Our target today is a thioesterase domain-containing protein from Lichtheimia, and the sequence we work with may be only one domain of it. The binder is a nanobody, a small single-domain antibody, numbered here straight along its chain. The structures are modelled, and each effect on binding I report rests on a computed interface score, not on an experiment.

Here is the target: MNHNTGNIPFFANSQGSMNPSCGIVGMQILPDVAIKYPQLKDRIQRMNTYEQTHGPFWDGGILSNLTLIDAMPNKVVWEFRIEKRHCNHMGKMHGGCMVTVLDIASSFALLTYTGRSHWKSLGVSTDINANYMRGMNAGQTARFECRVQRCGKNMANLYTEVLDEGGRVCYAGSHTKFSTDPKL

And here is the nanobody we start from: EVQLQASGGGFVQPGGSLRLSCAASGATSSNYIMGWFRQAPGKEREFVSAITVSAFSRHYYADSVKGRFTISRDNSKNTVYLQMNSLRAEDTATYYCAWRRISVTSTGFQYWGQGTQVTVSS

Co-folded model of the target and the binder:
């Protein structure tokens, strides 16, 4: 599987032209992560396109604030930029918003799973549990560290810690998913 | 539109040090990548180093400069530095600062500075 891990072609681009390209609204991913894990890039693109063509959906208001900044076996790391529209009347990120972000962000960890079970889709949620330990404000950026605890044929267990910029754990949550893939 | 101002080039003996600076101005997004490329006469432009300008920065280096060069940024997030230590003759080049948005599409760097000359010679 791994055979060219040290090559970062997007930084070798010598086309120093002045014309910028337009960005795509929605979730984003760092270029080196997209090269290393193209399946993460592909899923982000499909979800962004679906929101653009068939949206807006309930969680569409958080997509453009999510950037996938790192990935490794069984783990993805996201940034989420908190804006006032994500906050409750106390100026803190709404608990429902945090859970919505956790739901979306943690599901992508399945695309880095290295075991024998390979889901074609990200399945559906059967359980989400959240612990709210320290509120975060508009203007802060949260780091969602999402890992696969286990992934079997039918069920997956995901765990997420959400850190502030100082590295303190502000939220944490578990997420259980059920596969919707056709069985053989 | 982003404008880039690079500075800090010069002449230095082998083993010496220089620090390059690049200031970004204009309509910048909240998160982006800034980097350094270099081009020696008769050679293609090559990647040197890059940094994500975001809350959780990542640092990138070409193999040829790892351990000798350090990229960093100031607290304002508008200026990027390249500390170049243990300079060698092969580091002689025009160094270009570059800027790109973070995007799901791989489009390369959109904005470039005019370059600053680094010459490493006895």
């Amino acid at each position: 599987m791994n055979h060219n891990t040290g090559n970062i072609p997007f930084f070798a681009n010598s086309q120093g032209s002045m014309n910028p390209s337009c960005g795509i609204v929605g979730m984003q991913i760092l270029p080196d992560v997209a090269i290393k894990y193209p399946q993460l890039k592909d899923r982000i693109q499909r979800m962004n396109t679906y929101e653009q063509t068939h949206g807006p959906f309930w969680d569409g208001g958080i997509l453009s604030n999510l950037t996938l900044i790192d990935a490794m076996p069984n783990k993805v790391v996201w940034e989420f930029r908190i804006e006032k529209r994500h906050c409750n009347h106390m100026g803190k990120m709404h608990g429902g918003c945090m859970v919505t972000v956790l739901d979306i962000a943690s599901s992508f960890a399945l695309l880095t799973y290295t075991g024998r079970s390979h889901w074609k889709s990200l399945g559906v949620s059967t359980d989400i549990n959240a612990n709210y330990m320290r509120g975060m404000n508009a203007g802060q950026t949260a780091r969602f560290e999402c890992r696969v605890q286990r992934c079997g044929k039918n069920m997956a267990n995901l765990y997420t810690e959400v850190l502030d910029e100082g590295g303190r754990v502000c939220y944490a949550g578990s997420h259980t998913k059920f596969s919707t893939d056709p069985k053989l | 539109e982003v404008q880039l101002q690079a500075s800090g080039g010069g002449f230095v003996q082998p083993g010496g040090s220089l620090r390059l600076s690049c200031a970004a101005s204009g309509a910048t997004s909240s998160n982006y990548i800034m980097g350094w490329f270099r081009q020696a006469p008769g050679k293609e432009r090559e990647f040197v180093s890059a940094i994500t300008v975001s809350a959780f920065s990542r640092h990138y280096y070409a193999d040829s400069v790892k351990g000798r060069f350090t990229i960093s940024r100031d607290n304002s997030k508008n200026t990027v530095y390249l500390q170049m230590n243990s300079l060698r003759a092969e580091d002689t080049a025009t160094y270009y600062c570059a800027w790109r948005r973070i995007s799901v599409t791989s489009t390369g760097f959109q904005y470039w500075g005019q370059g600053t000359q680094v010459t490493v010679s006895s």

Let's look at how this starting design is modelled to sit. Its middle loop, CDR2, does much of the work. F56 lies against a strand surface of the target that includes I69, E79, T141 and R143. Next to it, S54 hydrogen-bonds to target E79, and R58 forms salt bridges with target D32 and D70. In CDR1, S30 hydrogen-bonds to target R81 and I33 rests on target P31. In CDR3, I102 meets target L30, V104 covers a patch around target I44, and F109 sits against target F11. That same F11 also meets framework residues F37, F47 and Y60. So we have a greasy center around F11 and L30, with charged and polar groups around it. Each round makes two replacements in the best design so far, which I call the baseline.

Round 1: N31R + G108D

The entry for N31R + G108D lists its predicted effect on binding as unfavorable, so the baseline stays as it is. In CDR1, N31 only grazes target E79 and R81, while R31 hydrogen-bonds to target T67. In CDR3, G108 has no lasting partner, and D108 comes to rest on target S17. Framework residues F47 and Y60 also pick up target I8 and F10. On paper these are gains, so the contacts don't explain the poorer ranking.

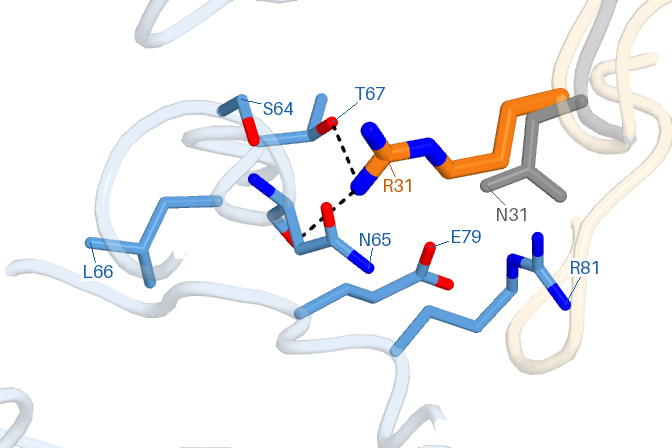
N31R in CDR1, with the old side chain gray, the new one orange, and target residues including T67, E79 and R81 in blue. Dashes in these pictures mark polar contacts in a single prediction; only those that persist from model to model count as bonds in the text.

Round 2: S30W + Y111R

We flag S30W + Y111R as probably tighter than the baseline, and both replacements carry forward. S30 gives up its hydrogen bond to target R81, and W30 instead lays its ring system against target E79 and R81. Next door, N31 gains a hydrogen bond to target T67. At the far end of CDR3, position 111 has no lasting contact before or after. The likely reason for the gain is that tryptophan covers far more surface than serine, though the pair is never separated.

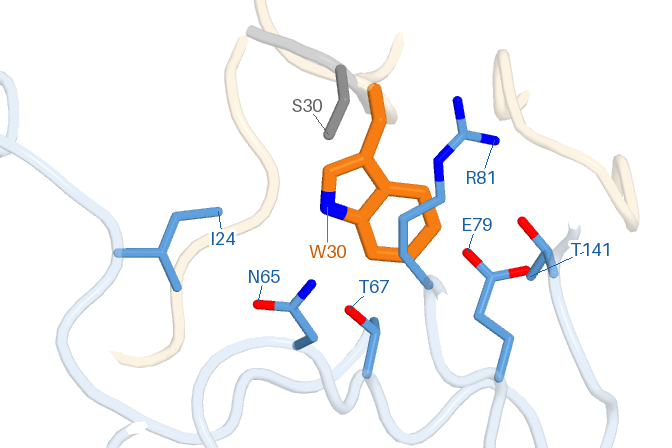
S30W in CDR1, near target residues N65, E79 and R81.

Round 3: R101Y + S106G

Set against the baseline, R101Y + S106G is predicted to underperform, and the baseline stays put. Both positions are in CDR3. R101 rests on target M18, but Y101 finds no stable partner. S106 has only a glancing contact with the same methionine, and G106 has none. My inference is that this edge of the interface simply loses its hold on M18, and we can't say which replacement matters more.

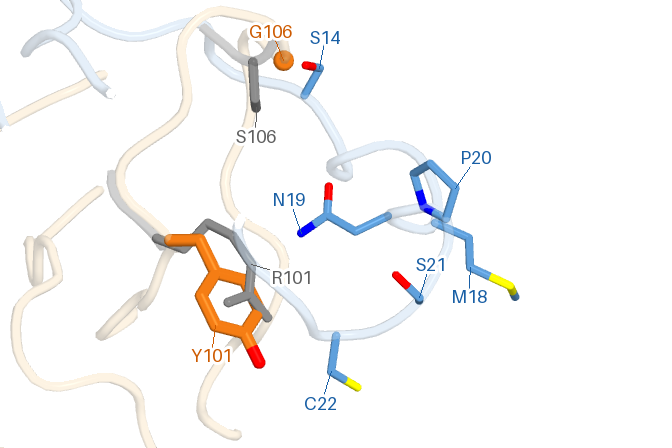
R101Y and S106G in CDR3, beside target residues M18, N19 and C22.

Round 4: F56Y + S106F

For F56Y + S106F, the predicted effect on binding is listed as unfavorable, and neither replacement is kept. In CDR2, Y56 still covers target I69, E79, R143 and E165, and its side chain hydrogen-bonds to the backbone of target D164. It loses F56's contacts with target T141 and A142. In CDR3, F106 reaches target F10 and P31, where S106 has almost nothing. With gains and losses side by side, the contacts don't settle why this ranks lower.

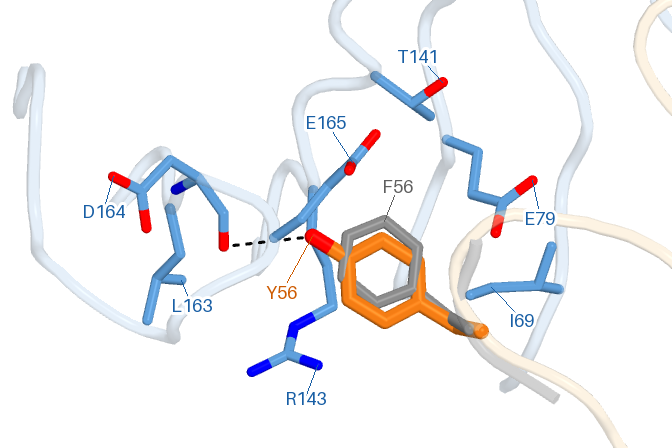
F56Y in CDR2, among target residues I69, T141, R143 and D164.

Round 5: N31R + T52Y

N31R + T52Y is flagged as probably tighter than the baseline, so both replacements join it. N31 starts with hydrogen bonds to target T67 and E79. R31 keeps the one to T67, adds side-chain hydrogen bonds to the backbone of target G26, S64 and L66, and lies along target Q28. In CDR2, T52 touches only target L30, while Y52 also covers target I69 and E79 and hydrogen-bonds to E79. The neighbors pay a little: A55 loses target T141, and F56 trades target I69 and A142 for D164. Perhaps the two longer, polar-tipped side chains simply reach more partners. Remember that N31R also appears in round 1, with a different partner and with serine at position 30, and fares worse there.

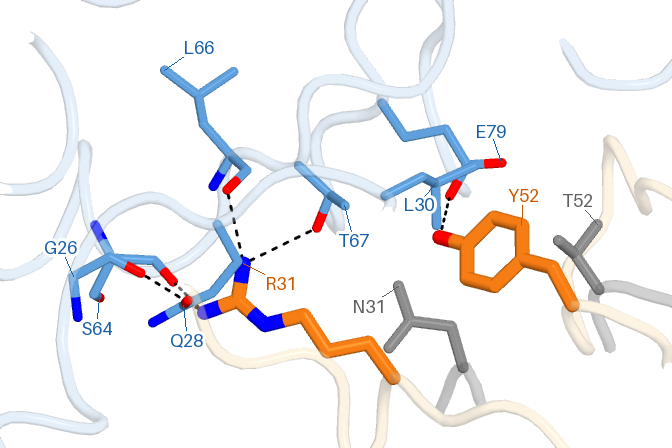
N31R and T52Y, with target residues G26, L30, S64, T67 and E79.

Round 6: S54G + I102Q

S54G + I102Q stands below the baseline in the predicted ranking, and the baseline holds. In CDR2, S54 hydrogen-bonds to target E79, and G54 merely brushes it. In CDR3, Q102 keeps I102's contact with target L30, adds target Q28, and hydrogen-bonds to the backbone of target I29. A55 partly covers for the serine with a backbone hydrogen bond to E79, while Y52 slips off target I69. A plausible cost is that glycine has no side chain to offer E79.

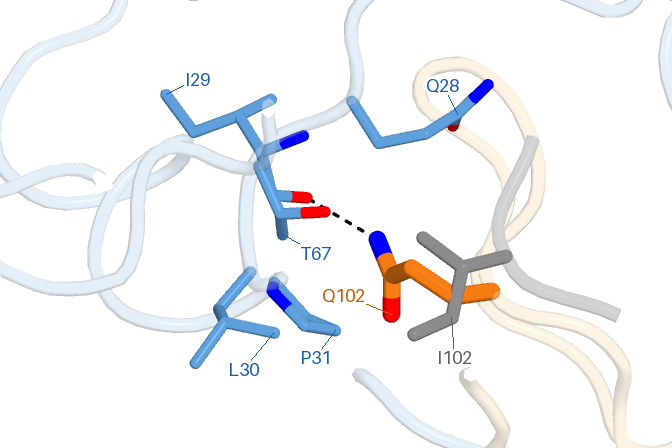
I102Q in CDR3, near target residues Q28, I29 and L30.

Round 7: T107S + F109S

The entry for T107S + F109S gives a predicted effect on binding that is unfavorable, so we leave both out. These are CDR3 positions. T107 grazes target G16 and S17, and S107 makes no stable contact. F109 rests on target F11, whereas S109 only skims target M18. A98 and R100 shift onto F11, and R100 also hydrogen-bonds to the backbone of target F10. Even so, serine is probably too small and too polar to replace an aromatic ring against F11.

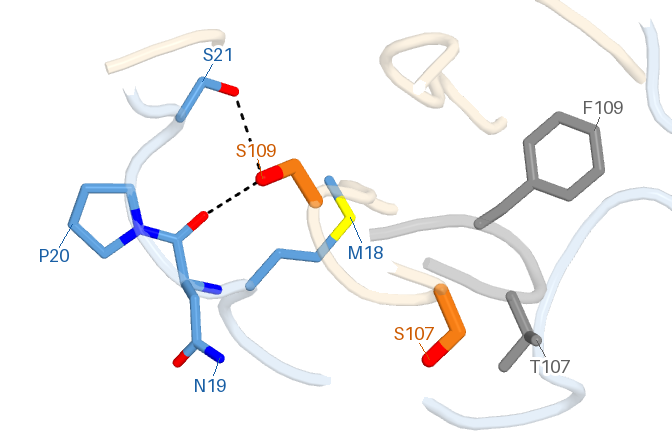
T107S and F109S, with the old binder laid onto the new pose, near target residues M18, N19 and S21.

Round 8: R58K + R100M

Flag R58K + R100M as probably tighter than the baseline; both are carried forward. In CDR2, R58 bridges target D32 and D70. K58 keeps the salt bridge to D32 and the side-chain hydrogen bond to the backbone of target I69, but lets D70 go. In CDR3, R100 grazes target F10 and P31, and M100 settles firmly on F10, while Y60 lets go of that residue. The inference I'd offer is that greasy methionine suits a phenylalanine better than charged arginine does. How much the lysine contributes, the pair can't tell us.

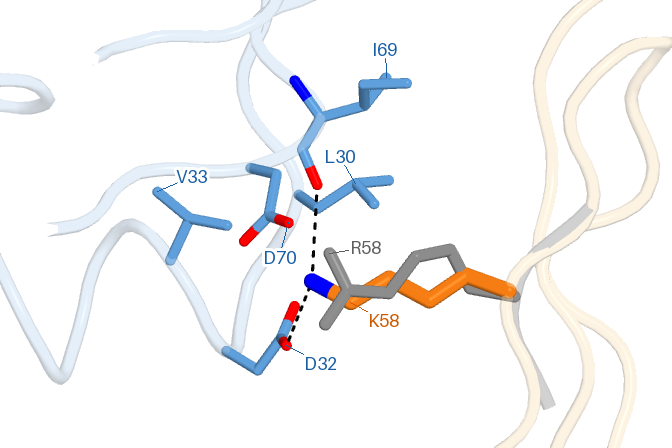
R58K in CDR2, facing target residues D32, I69 and D70.

Round 9: S106H + G108D

S106H + G108D is predicted to match the baseline, and the baseline is unchanged. S106 brushes target F10, and H106 touches nothing for long. G108 skims target F10, N13 and G16, and D108 skims A12 and S14 instead. Nearby, M100 moves from target F10 to F11, and Y60 takes up F10. Weak contacts are swapped for weak contacts, which probably explains the small effect.

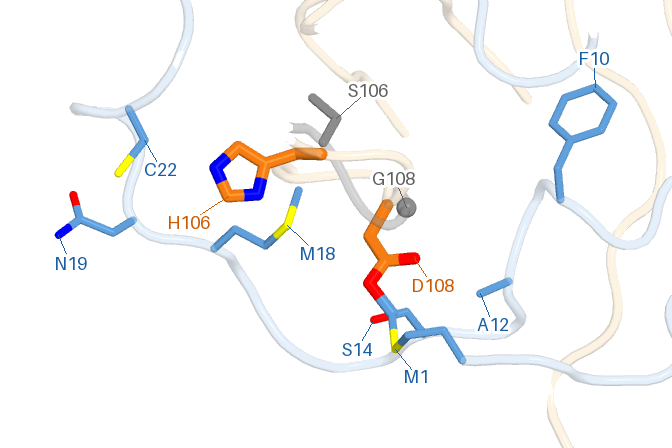
S106H and G108D in CDR3, near target residues F10, A12 and S14.

Round 10: I33T + S103I

The predicted effect of I33T + S103I is listed as null, and neither is adopted. In CDR1, I33 sits on target F11 and P31, and T33 keeps only F11. In CDR3, S103 hydrogen-bonds to the backbone of target G23, while I103 lies against target I24 and Q28. M100 picks up P31, and R31 loses its bond to the backbone of target G26. It may be that these small gains and losses offset each other.

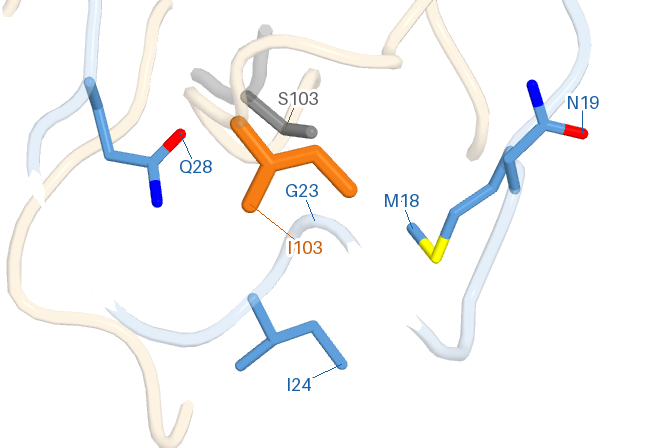
S103I in CDR3, near target residues G23, I24 and Q28.

Round 11: A50S + I102Q

We flag A50S + I102Q as probably looser than the baseline, so nothing changes. In CDR2, A50 rests on target F11, and S50 just brushes target I8. Q102 again stays on target L30 and hydrogen-bonds to the backbone of target I29. Around them, I33 and F47 both lose F11. Polar replacements seem to thin the greasy cover here, though the two aren't separated.

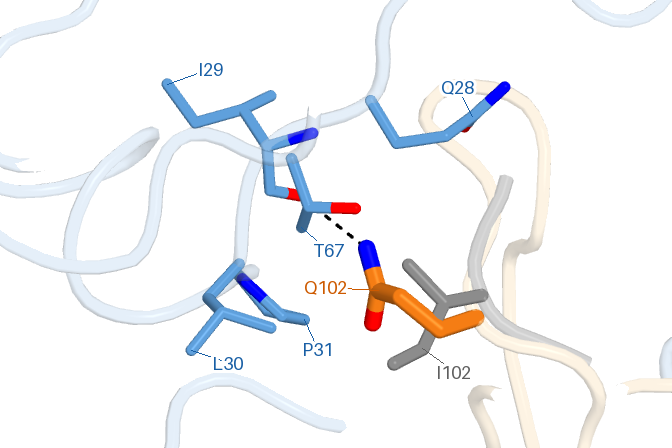
I102Q in CDR3, with target residues Q28, I29 and L30.

Round 12: F56R + T105I

Against the baseline, F56R + T105I is predicted to come out even, and the baseline stands. F56 covers target E79, T141, R143, D164 and E165. R56 keeps only R143, a residue of like charge. In CDR3, T105 touches target C22 and G23, and I105 keeps just G23. I would expect a cost from this, and the contacts don't show why none appears.

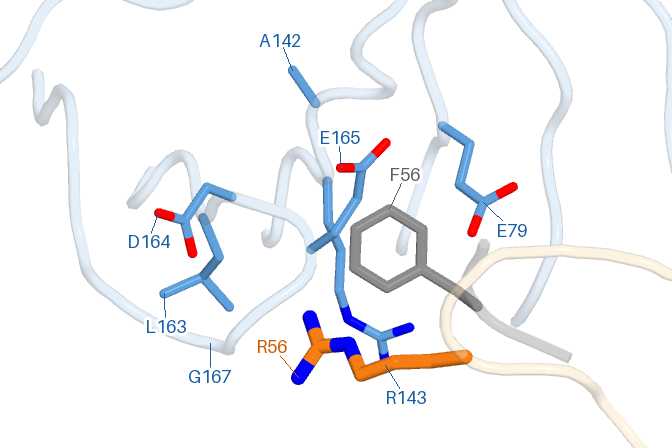
F56R in CDR2, near target residues E79, R143, D164 and E165.

Round 13: R31S + S103R

The listed effect of R31S + S103R on predicted binding is unfavorable, and we keep R31 and S103. R31 holds target T67 and the backbone of target G26, S64 and L66, and S31 holds nothing steadily. In CDR3, S103 gives up its hydrogen bond to the backbone of target G23, and R103 lies on target C22 instead. Serine is probably too short to do arginine's job, but the second replacement may contribute too.

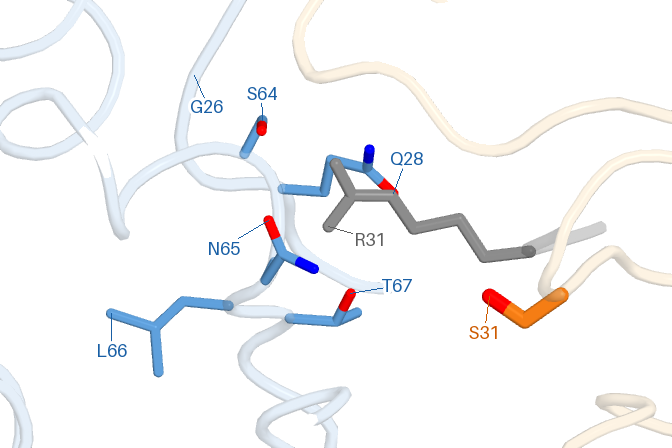
R31S in CDR1, with target residues G26, S64, L66 and T67.

Round 14: Y52L + T107S

Y52L + T107S is flagged as probably looser than the baseline, so both are dropped. In CDR2, L52 stays on target L30 but loses I69, E79 and the hydrogen bond to E79. In CDR3, S107 keeps T107's side-chain hydrogen bond to the backbone of target S17. The likelier loss is at position 52, since leucine is greasy but can't hydrogen-bond to E79.

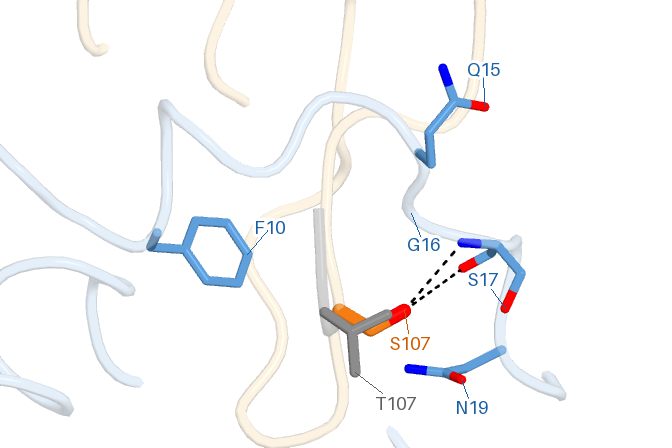
T107S in CDR3, near target residues G16, S17 and N19.

Round 15: S106A + G108A

On the predicted ranking, S106A + G108A matches the baseline, which we keep. A106 loses S106's faint touch on target F10, and A108 skims target S14 where G108 skims F10, N13 and G16. Y60 gains F10, and M100 gains target P31. With so little contact at either position to begin with, there is probably little to lose.

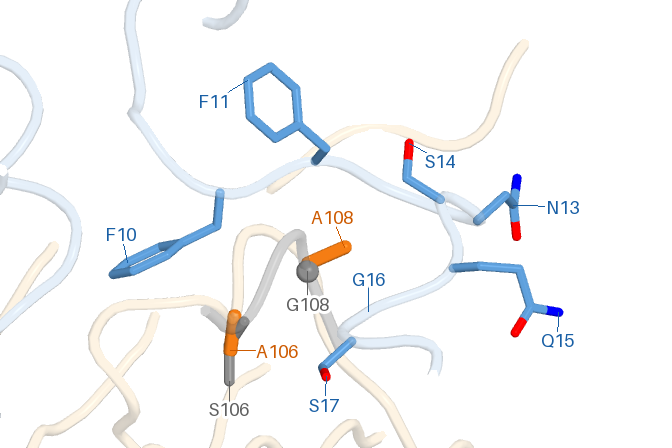
S106A and G108A in CDR3, near target residues F10, N13, S14 and G16.

Round 16: R31G + F56Y

The entry for R31G + F56Y lists an unfavorable predicted effect on binding, and the baseline stands. G31 loses every R31 contact, including those with target T67 and Q28. Y56 keeps all of F56's partners, and its side chain adds hydrogen bonds to the backbone of target T141, D164 and E165. W30 also loses target N65. The missing arginine side chain is the likelier cost, though the pair leaves room for doubt.

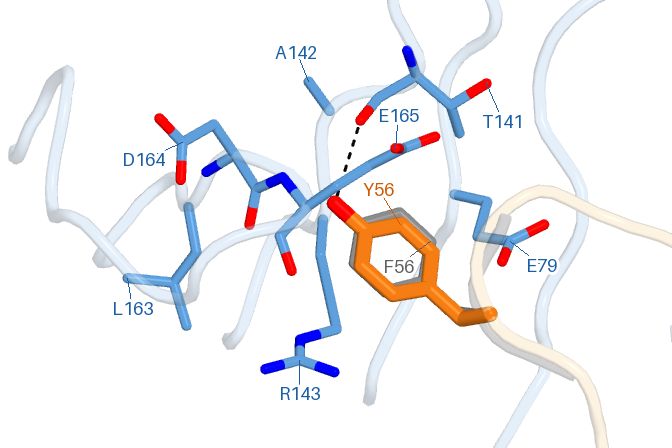
F56Y in CDR2, with target residues E79, T141, D164 and E165.

Where we end up

The overall best is the design from round 8. It carries S30W, N31R, T52Y, R58K, R100M and Y111R, and it is predicted to rank far better than the start.

The final nanobody: EVQLQASGGGFVQPGGSLRLSCAASGATSWRYIMGWFRQAPGKEREFVSAIYVSAFSKHYYADSVKGRFTISRDNSKNTVYLQMNSLRAEDTATYYCAWMRISVTSTGFQRWGQGTQVTVSS

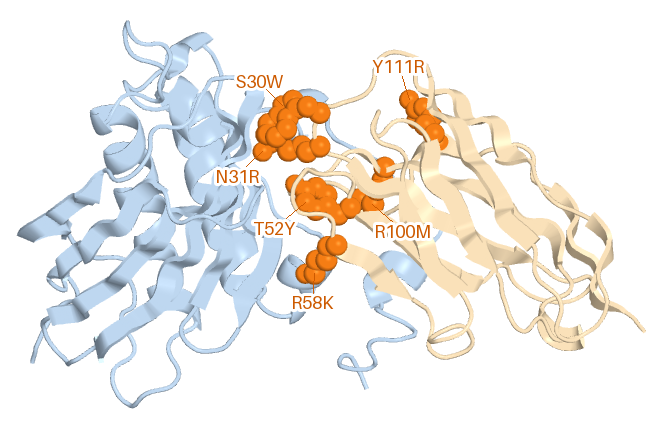
The whole final complex, target pale blue and binder pale orange, with the side chains that differ from the start as orange spheres.

What this target wants from a binder

The predictions favor a greasy center with polar, reaching side chains around it. Over target F11 and L30, keep A50, I102 and F109: every polar replacement tried there ranks lower, always alongside a second change. M100 against target F10 fits the same picture.

In CDR1, the predictions favor a broad aromatic at 30 and a long arginine at 31. Cutting R31 back to serine or glycine ranks lower both times, but the arginine's own value seems to depend on its surroundings. At 52, favor tyrosine, which pairs a ring over L30 with a hydrogen bond to target E79. Keep S54 for E79 as well, with the caution that S54G comes only with I102Q. At 58, keep a positive charge facing target D32; nothing uncharged is tried there.

Position 56 is a puzzle: tyrosine ranks lower twice, arginine breaks even, and partner changes cloud all three. Positions 106 and 108 look fairly tolerant, since their lower rankings always come with changes elsewhere. Above all, avoid trimming side chains that hold several target residues, and don't count contacts as proof: round 1 adds them and still ranks lower.